The binder, a 64-residue minibinder, covers an exposed strand edge on the bacterial CRISPR-associated protein Cas5, together with neighbouring loops rich in aromatic and aliphatic side chains. Acidic and basic residues flank this surface. All structures and outcomes here come from computation, and none has been measured.

Target sequence: MSPVVLVFDVAADLAMFRKSYTTTSQVSYAFPPPTAVAGLLAAIAGIDHGAGEGCKNAAFWQALAGCRVAVGLKNPLRWVSTTVNLIKYKTPNGSMGEHIQSKHQLVKNPRYRIYVSGGEIYAEVKKRLERNEFIFTPYLGVAYALADITYVGEYRESIINDKETWVDTIVPLYRGVQPDIQRCRGIHRELVPFRMDNKRELLKTVTVIYPEIKTASAEATGKDAGWDCRLWLKDKGELEVFQVAGERVCWFECW

Starting binder sequence: HSPMYIIIFFFDKDGNLLRVRNRPFYNPPPGVEDLTIIIIDIRDPEDGDDERLIVIIFRDPNFR

Computed backbone of the complex, before any changes:
Amino acid sequence: MSPVVLVFDVAADLAMFRKSYTTTSQVSYAFPPPTAVAGLLAAIAGIDHGAGEGCKNAAFWQALAGCRVAVGLKNPLRWVSTTVNLIKYKTPNGSMGEHIQSKHQLVKNPRYRIYVSGGEIYAEVKKRLERNEFIFTPYLGVAYALADITYVGEYRESIINDKETWVDTIVPLYRGVQPDIQRCRGIHRELVPFRMDNKRELLKTVTVIYPEIKTASAEATGKDAGWDCRLWLKDKGELEVFQVAGERVCWFECW
Amino acid sequence: HSPMYIIIFFFDKDGNLLRVRNRPFYNPPPGVEDLTIIIIDIRDPEDGDDERLIVIIFRDPNFR
């Protein structure tokens, strides 16, 4: 019997998946890396991320153990330049405490498709999706990027054996993967965070590839529908590809 | 700790209020104070229209 997969879309007005290597300008990944997806699932299921408490942080990752995810790109990438003025007060009626102005790169109007399979968290995520009831407030990277979740359904996966295929998700770059550059608008390669340790420091990363997801050039104005998120592969190599609900999915490793 | 809330006001370039989002904010990220105001000026060359967001994240000072 093939594994079952939960599928839901997450959208927001903005997203910010902060890259930890930037010190002067705040820049974002184009999609939620596995660490951000883990946070989203935890918010859905009500698992406390442990905010600086090592035992709670260890319990957070233990609750996600055995779960695997994949991420699909459902909207073109729109990078926007923003000026963010952050004003913190120590109490609602107190004096101004801190004022910070910074420039951020944000994703505007993102939509991602999240695929979830396995792990003990699966049943609770399914329950919350079916009821449209999320225990903690979901967001995309930063607190003001409130997420809107739409449950798509539960499906069985089936393996795709063809060496030449396309995929609808972010691709972990395994041995022998050969993208078809002539069929793709462009290809990004990027190292993304996969798992954090008990002190919220980076423990594991993964290299991914994905297609150029920006809106077409000015000559193709108004062509959001002409945008294609598929990544064509001449050879999938050691990458496993699965059919899920009419889409072709590549999993990250289980947590 | 008392519960937190978030309110987001969306304005167009002319200052007209487009919409408001508000929700209780359960388990917010670390570093959020009792009152945080975030003003975000968005320049989007592809959409053509700029927006301003005013985000208010606050803790109910009278929670019991």
């Amino acid at each position: 019997m093939s594994p079952v997969v939960l599928v839901f879309d997450v959208a927001a007005d903005l997203a910010m998946f902060r890259k930890s290597y930037t010190t002067t300008s705040q820049v974002s990944y184009a999609f939620p890396p596995p660490t951000a997806v883990a946070g989203l699932l935890a918010a859905i299921a009500g698992i406390d991320h442990g905010a600086g408490e090592g035992c709670k942080n260890a319990a957070f990752w233990q609750a996600l153990a055995g779960c695997r995810v994949a991420v699909g790109l459902k909207n073109p990438l729109r990078w926007v330049s923003t000026t963010v003025n952050l004003i913190k007060y120590k109490t609602p009626n107190g004096s101004m405490g801190e004022h910070i102005q910074s420039k951020h790169q944000l994703v505007k109007n993102p939509r991602y498709r999240i695929y979830v399979s396995g792990g003990e968290i699966y049943a609770e995520v399914k329950k919350r999706l079916e009821r449209n009831e999320f225990i903690f407030t979901p967001y995309l990277g930063v607190a003001y990027a409130l997420a809107d979740i739409t449950y798509v359904g539960e499906y069985r996966e089936s393996i795709i054996n063809d060496k030449e295929t396309w995929v609808d998700t972010i691709v972990p770059l395994y041995r022998g993967v050969q993208p078809d550059i002539q069929r793709c608008r462009g290809i990004h390669r990027e190292l993304v965070p996969f798992r954090m340790d008990n002190k919220r420091e980076l423990l594991k990363t993964v290299t991914v590839i994905y297609p150029e997801i920006k809106t077409a050039s000015a000559e193709a104005t108004g062509k959001d529908a002409g945008w294609d998120c598929r990544l064509w592969l001449k050879d999938k190599g050691e990458l496993e590809v699965f059919q899920v609900a009419g889409e072709r999915v590549c999993w990250f490793e289980c947590w | 700790h008392s519960p937190m809330y978030i309110i987001i006001f969306f304005f167009d370039k002319d200052g007209n209020l487009l919409r408001v989002r508000n929700r209780p904010f359960y388990n917010p990220p670390p570093g959020v104070e009792d009152l945080t105001i975030i003003i975000i000026d968005i320049r989007d060359p592809e959409d053509g229209d700029d927006e301003r967001l005013i985000v208010i994240i606050f803790r109910d000072p009278n929670f019991r």

The binder's third strand pairs with the target's edge from S81 to Y89, while its first two strands and the following loop cover the target's stretch from F136 to D148. Each variant is compared with the parent sequence, meaning the best design up to that point.

## Variant 1: F10K

F10, in the binder's first strand, rests against target D13. The predicted outcome of F10K is no real change in binding, and the parent sequence stays. K10 forms a salt bridge with target D13, but binder R21 loses its own, so the edit probably just trades one charge pair for another.

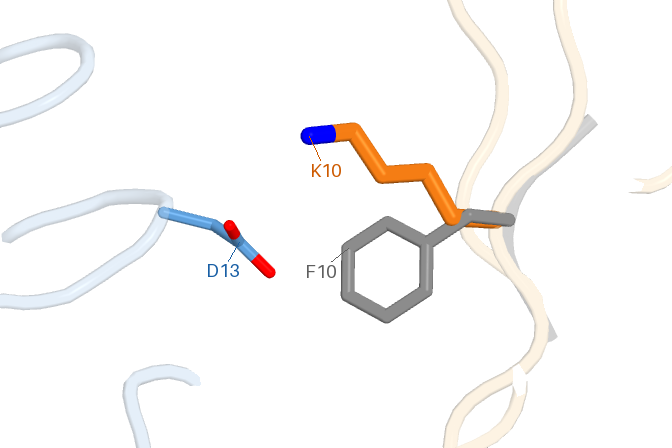
F10K beside target D13, with the old side chain in gray, the new one in orange and the target in blue. Dashes in these pictures mark polar contacts in a single prediction; a bond that most other predictions lack is treated as absent in the text.

## Variant 2: F25L+T36V+R43N

Binder loop residue F25 touches target T137, Y139 and A143; in the third strand, T36 meets target L86 and R43 pairs with the backbone of target S81. Together, these edits are predicted to leave binding as it is, and they are not kept.

L25 loses target Y139, while V36 and N43 preserve the old contacts. Binder I6 and I37 gain contact with target Y144 and Y89 respectively, and binder G31 loses its hydrogen bond to target K88. These shifts may offset one another.

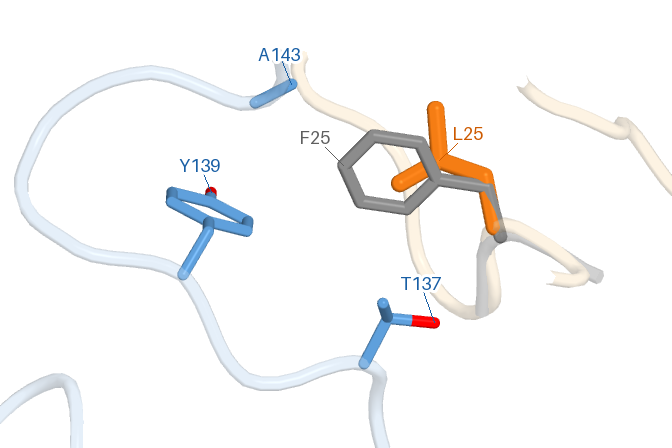
F25L with target T137, Y139 and A143.

## Variant 3: I6A

I6, in the binder's first strand, lies against target L146. Compared with the parent sequence, the binder carrying I6A shows a large loss of predicted affinity and is set aside. It cannot be placed reliably on the target. Alanine is probably too short to cover the leucine, and it may also weaken the binder's sheet.

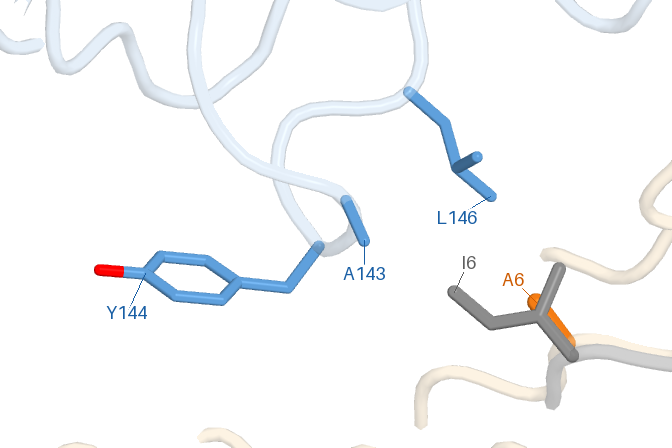
I6A with target A143, Y144 and L146.

## Variant 4: P29W

Binder loop residue P29 sits against target Y139 and A143. The modelled outcome of P29W is a loss of binding, so proline stays. W29 finds no stable partner, and binder N27 loses contact with target F136. A compact, rigid proline likely shapes this loop to the surface in a way that bulky tryptophan cannot.

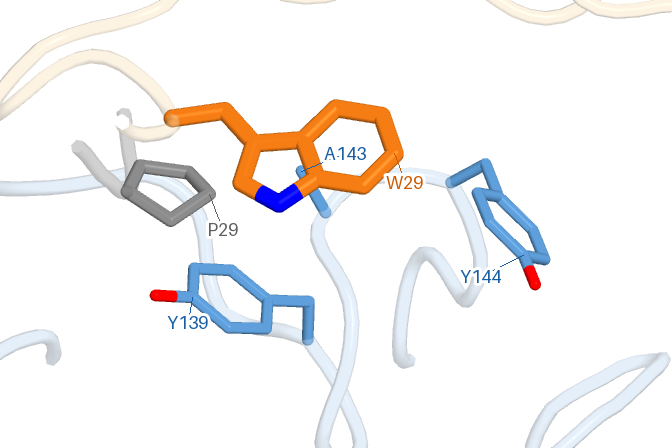
P29W with target Y139, A143 and Y144.

## Variant 5: P29F+I37Y+I40W

Binder P29 touches target Y139 and A143. In the binder's third strand, I37 pairs with the backbone of target I87, and I40 nestles against target T82, V84 and Y144. This all-aromatic set of edits is predicted to weaken binding greatly and is dropped. No dependable bound arrangement emerges. Crowding is a plausible cause, though no single edit can be blamed.

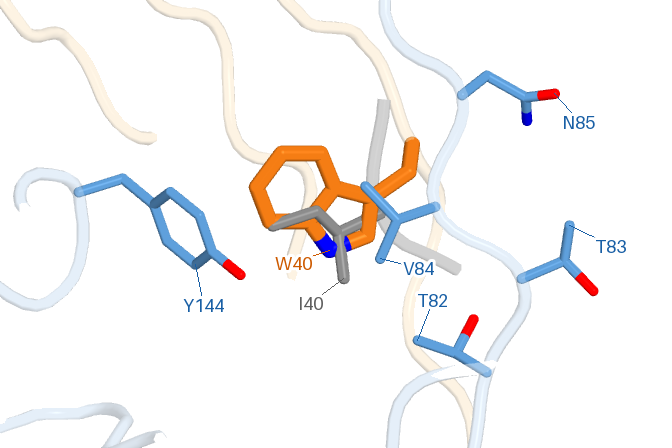
I40W with target T82, T83, V84, N85 and Y144.

## Variant 6: N22S+R43E+E51L

Binder N22 and E51, in the second and fourth strands, have no lasting target contact, while R43 pairs with target S81. Relative to the parent sequence, this variant shows essentially no change in computed affinity and is not retained. S22 and L51 stay out of contact, and E43 keeps the pairing. The charge reversal is presumably tolerated because that hydrogen bond uses only backbone atoms.

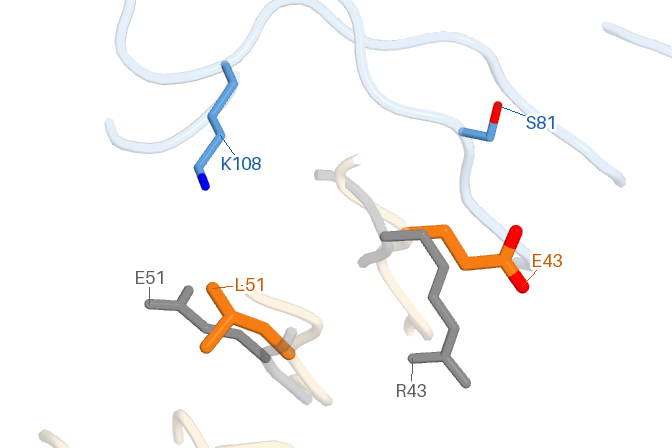
R43E+E51L with target S81 and K108.

## Variant 7: I40L

I40, in the binder's third strand, contacts target T82, V84 and Y144. The predicted outcome of I40L is a gain in binding, and this variant becomes the parent sequence.

L40 keeps target V84 and Y144. Target T82 loses contact with binder positions 40 and 42 but now hydrogen-bonds to the backbone of binder D41, and binder E33 reaches target K90. Leucine branches farther from the backbone without adding bulk, which may let the paired strands settle together better.

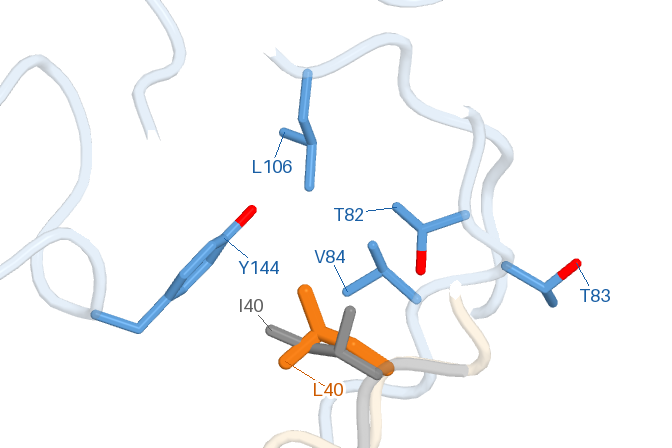
I40L with target T82, T83, V84, L106 and Y144.

## Variant 8: E33G+E46D+E51M

In the binder's loops, E33 lies along target K88, Y89 and K90, and E46 forms a salt bridge with target R78; fourth-strand E51 has no regular partner. These glutamate replacements are expected to leave binding about the same and are not carried forward. G33 only grazes target Y89, D46 only brushes target R78, T215 and A216, and M51 remains unengaged. The original loop contacts therefore seem to contribute little.

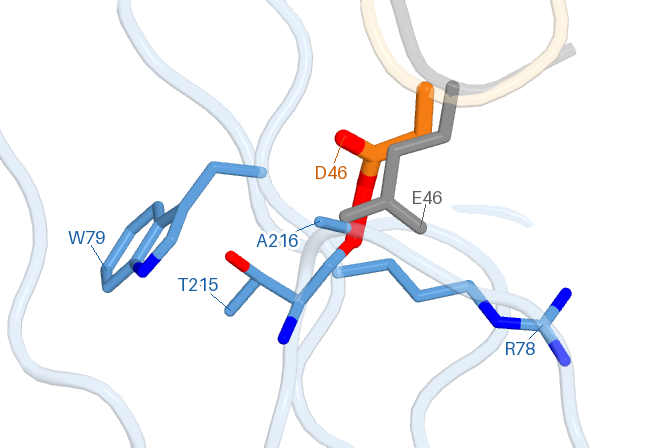
E46D with target R78, W79, T215 and A216.

## Variant 9: F10D+L35V+D47P

Binder F10 touches target D13, third-strand L35 meets target Y89 through backbone pairing and packing, and loop residue D47 forms salt bridges with target R78 and K108. Against the parent sequence, this variant shows a large drop in predicted affinity and is discarded.

Its position on the target is too uncertain to assign contacts. D10 could repel target D13, V35 has less reach, and P47 removes a charge while constraining the loop, but these effects cannot be separated.

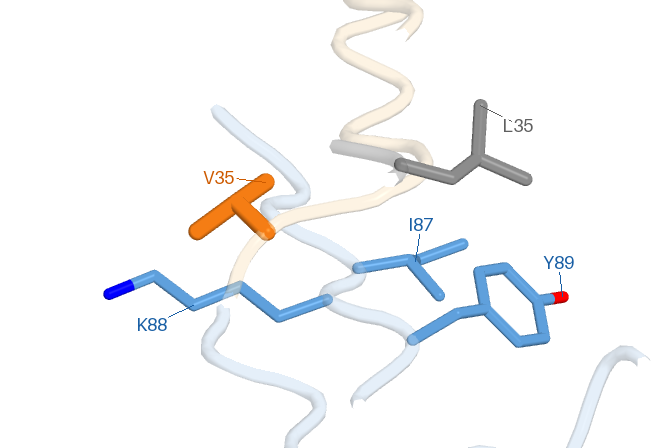
L35V, laid onto the earlier design's pose, with target I87, K88 and Y89.

## Variant 10: Y5R+V32I+D49N

Binder Y5, in the first strand, and loop residues V32 and D49 make no consistent contact with the target. The computed outcome of these edits is a gain in binding, and all three enter the parent sequence. R5 and I32 remain out of contact, N49 just brushes target K108, and binder D34 now rests against target T91. These small differences do not clearly explain the gain, which belongs to the set as a whole.

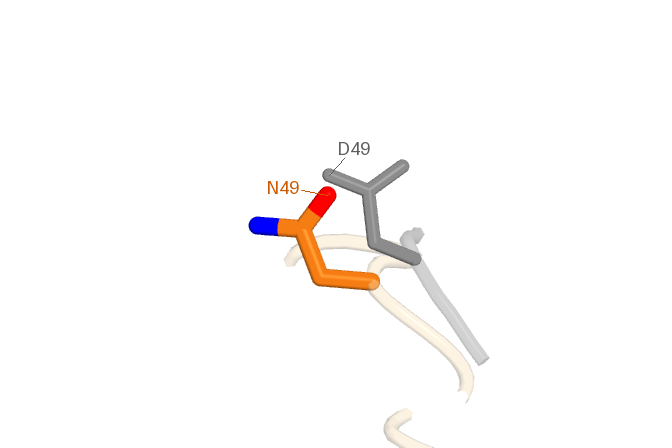
D49N, with no target residue near enough to draw.

## Variant 11: F63L

F63 lies in a loop near the binder's C terminus, with no sustained target contact. An aromatic-to-aliphatic swap, F63L is predicted to strengthen binding and joins the parent sequence. L63 does not engage the target either, so the contacts offer no explanation.

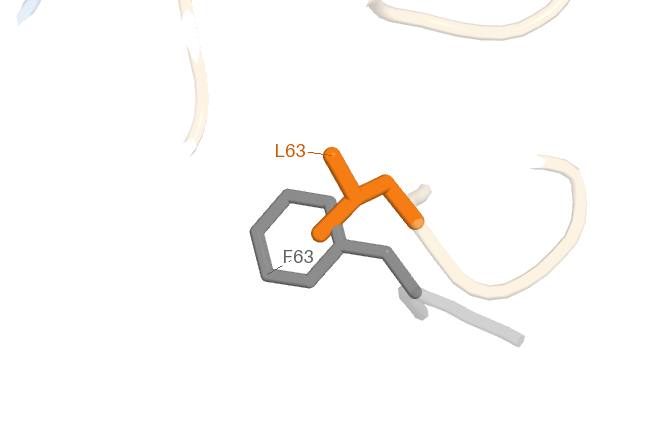
F63L, with no target residue close enough to show.

## Variant 12: I39L

I39, in the binder's third strand, pairs with the backbone of target N85. In comparison to the parent sequence, the binder carrying I39L shows no real change in modelled affinity, so isoleucine stays. L39 makes the same hydrogen bond, which probably depends little on how the side chain branches.

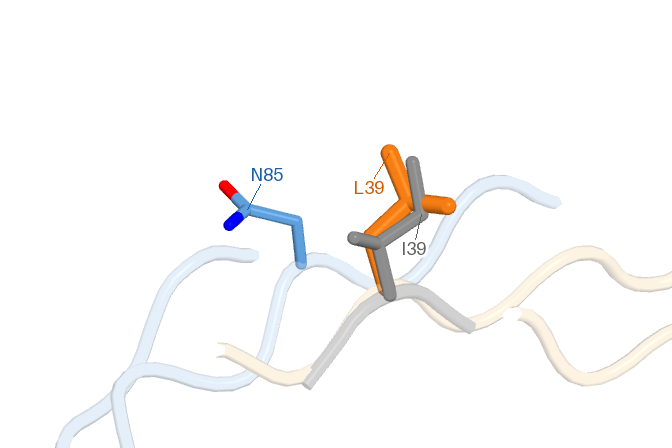
I39L with target N85.

## Variant 13: I39P+D41E+V55I

Along the binder's third strand, the backbone of I39 bonds to target N85 and that of D41 to target T82 and T83; fourth-strand V55 touches target Y144. The predicted outcome is no real change in binding, and the edits are not kept.

P39, lacking an amide hydrogen, loses target N85. E41 retains only target T82, and I55 still meets target Y144. Binder G31 and E33 also release target K88, and binder L35 loses its pairing with target Y89. The contacts do not explain why these losses are tolerated.

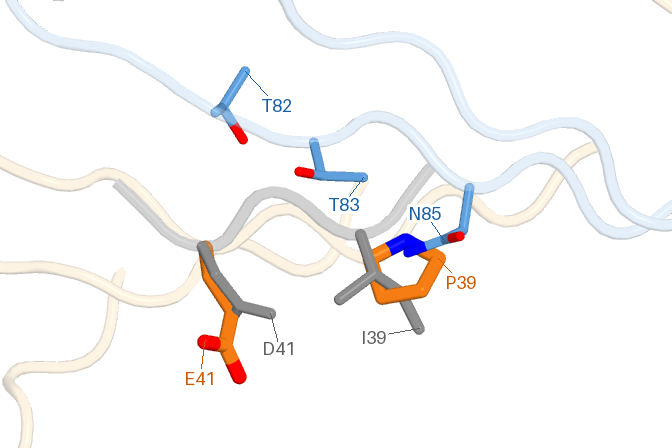
D41E+I39P with target T82, T83 and N85.

## Variant 14: E46Y

Binder loop residue E46 forms a salt bridge with target R78. An exchange of charge for a ring, E46Y is expected to leave binding as it is, and the parent sequence stands. Y46 lies against target R78 and W79. This packing may replace the salt bridge, or the position may matter little, as the variant containing E46D also suggests.

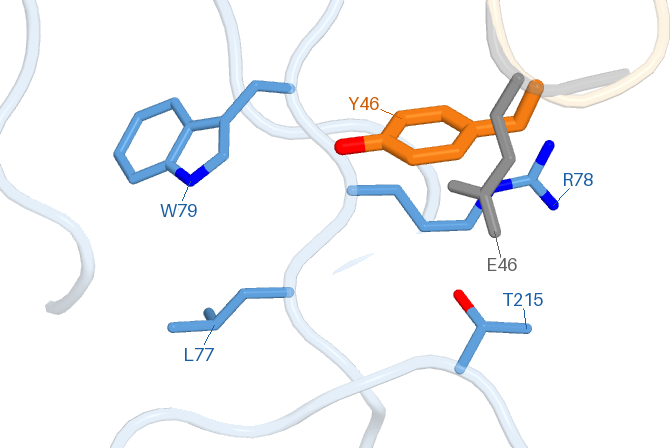
E46Y with target L77, R78, W79 and T215.

## Variant 15: D44W

D44, just past the binder's third strand, forms salt bridges with target R78 and K108 and touches target V80. Compared with the parent sequence, the binder carrying D44W shows a loss of predicted affinity, so aspartate stays.

W44 leans on target V80 and K108 without the salt bridges, and binder R43 no longer pairs with target S81. Binder R21 gains a salt bridge to target D148 and binder N27 reaches target D48, apparently without compensating. A small acid likely suits this basic patch better than a large neutral ring.

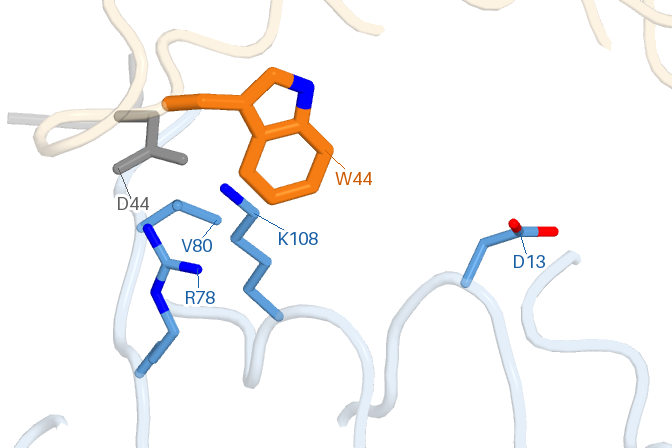
D44W with target D13, R78, V80 and K108.

## The resulting design

The best design carries Y5R+V32I+I40L+D49N+F63L. Its predicted binding is far better than that of the start, and its interface is modelled with confidence.

Final binder sequence: HSPMRIIIFFFDKDGNLLRVRNRPFYNPPPGIEDLTIIILDIRDPEDGNDERLIVIIFRDPNLR

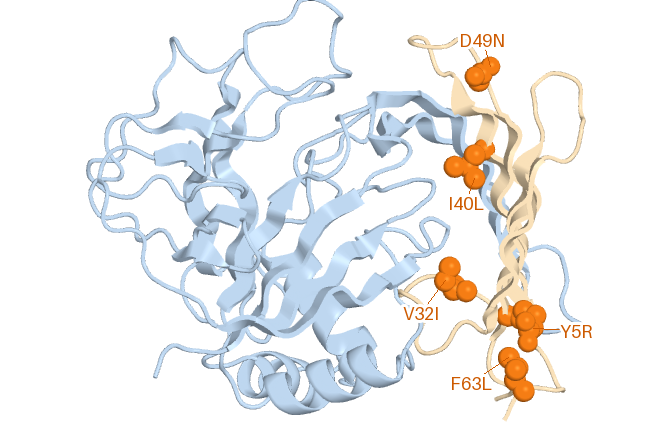
The final complex, with the target in pale blue, the binder in pale orange and side chains that differ from the start as orange spheres.

## What this target wants

The predictions favor a binder strand paired along target S81 to Y89, with hydrophobic side chains covering the adjacent surface. The clearest preferences in the binder are leucine over isoleucine at 40, against target V84 and Y144; isoleucine over alanine at 6, against target L146; proline at 29, against target Y139 and A143; and aspartate at 44, beside target R78 and K108. They also favor binder L63 and the combination of R5, I32 and N49, for unclear reasons.

Binder positions 39, 43, 46 and 51 tolerate the replacements tried. The predictions argue against shrinking binder I6 or placing tryptophan at 29 or 44, and against the combinations P29F+I37Y+I40W and F10D+L35V+D47P.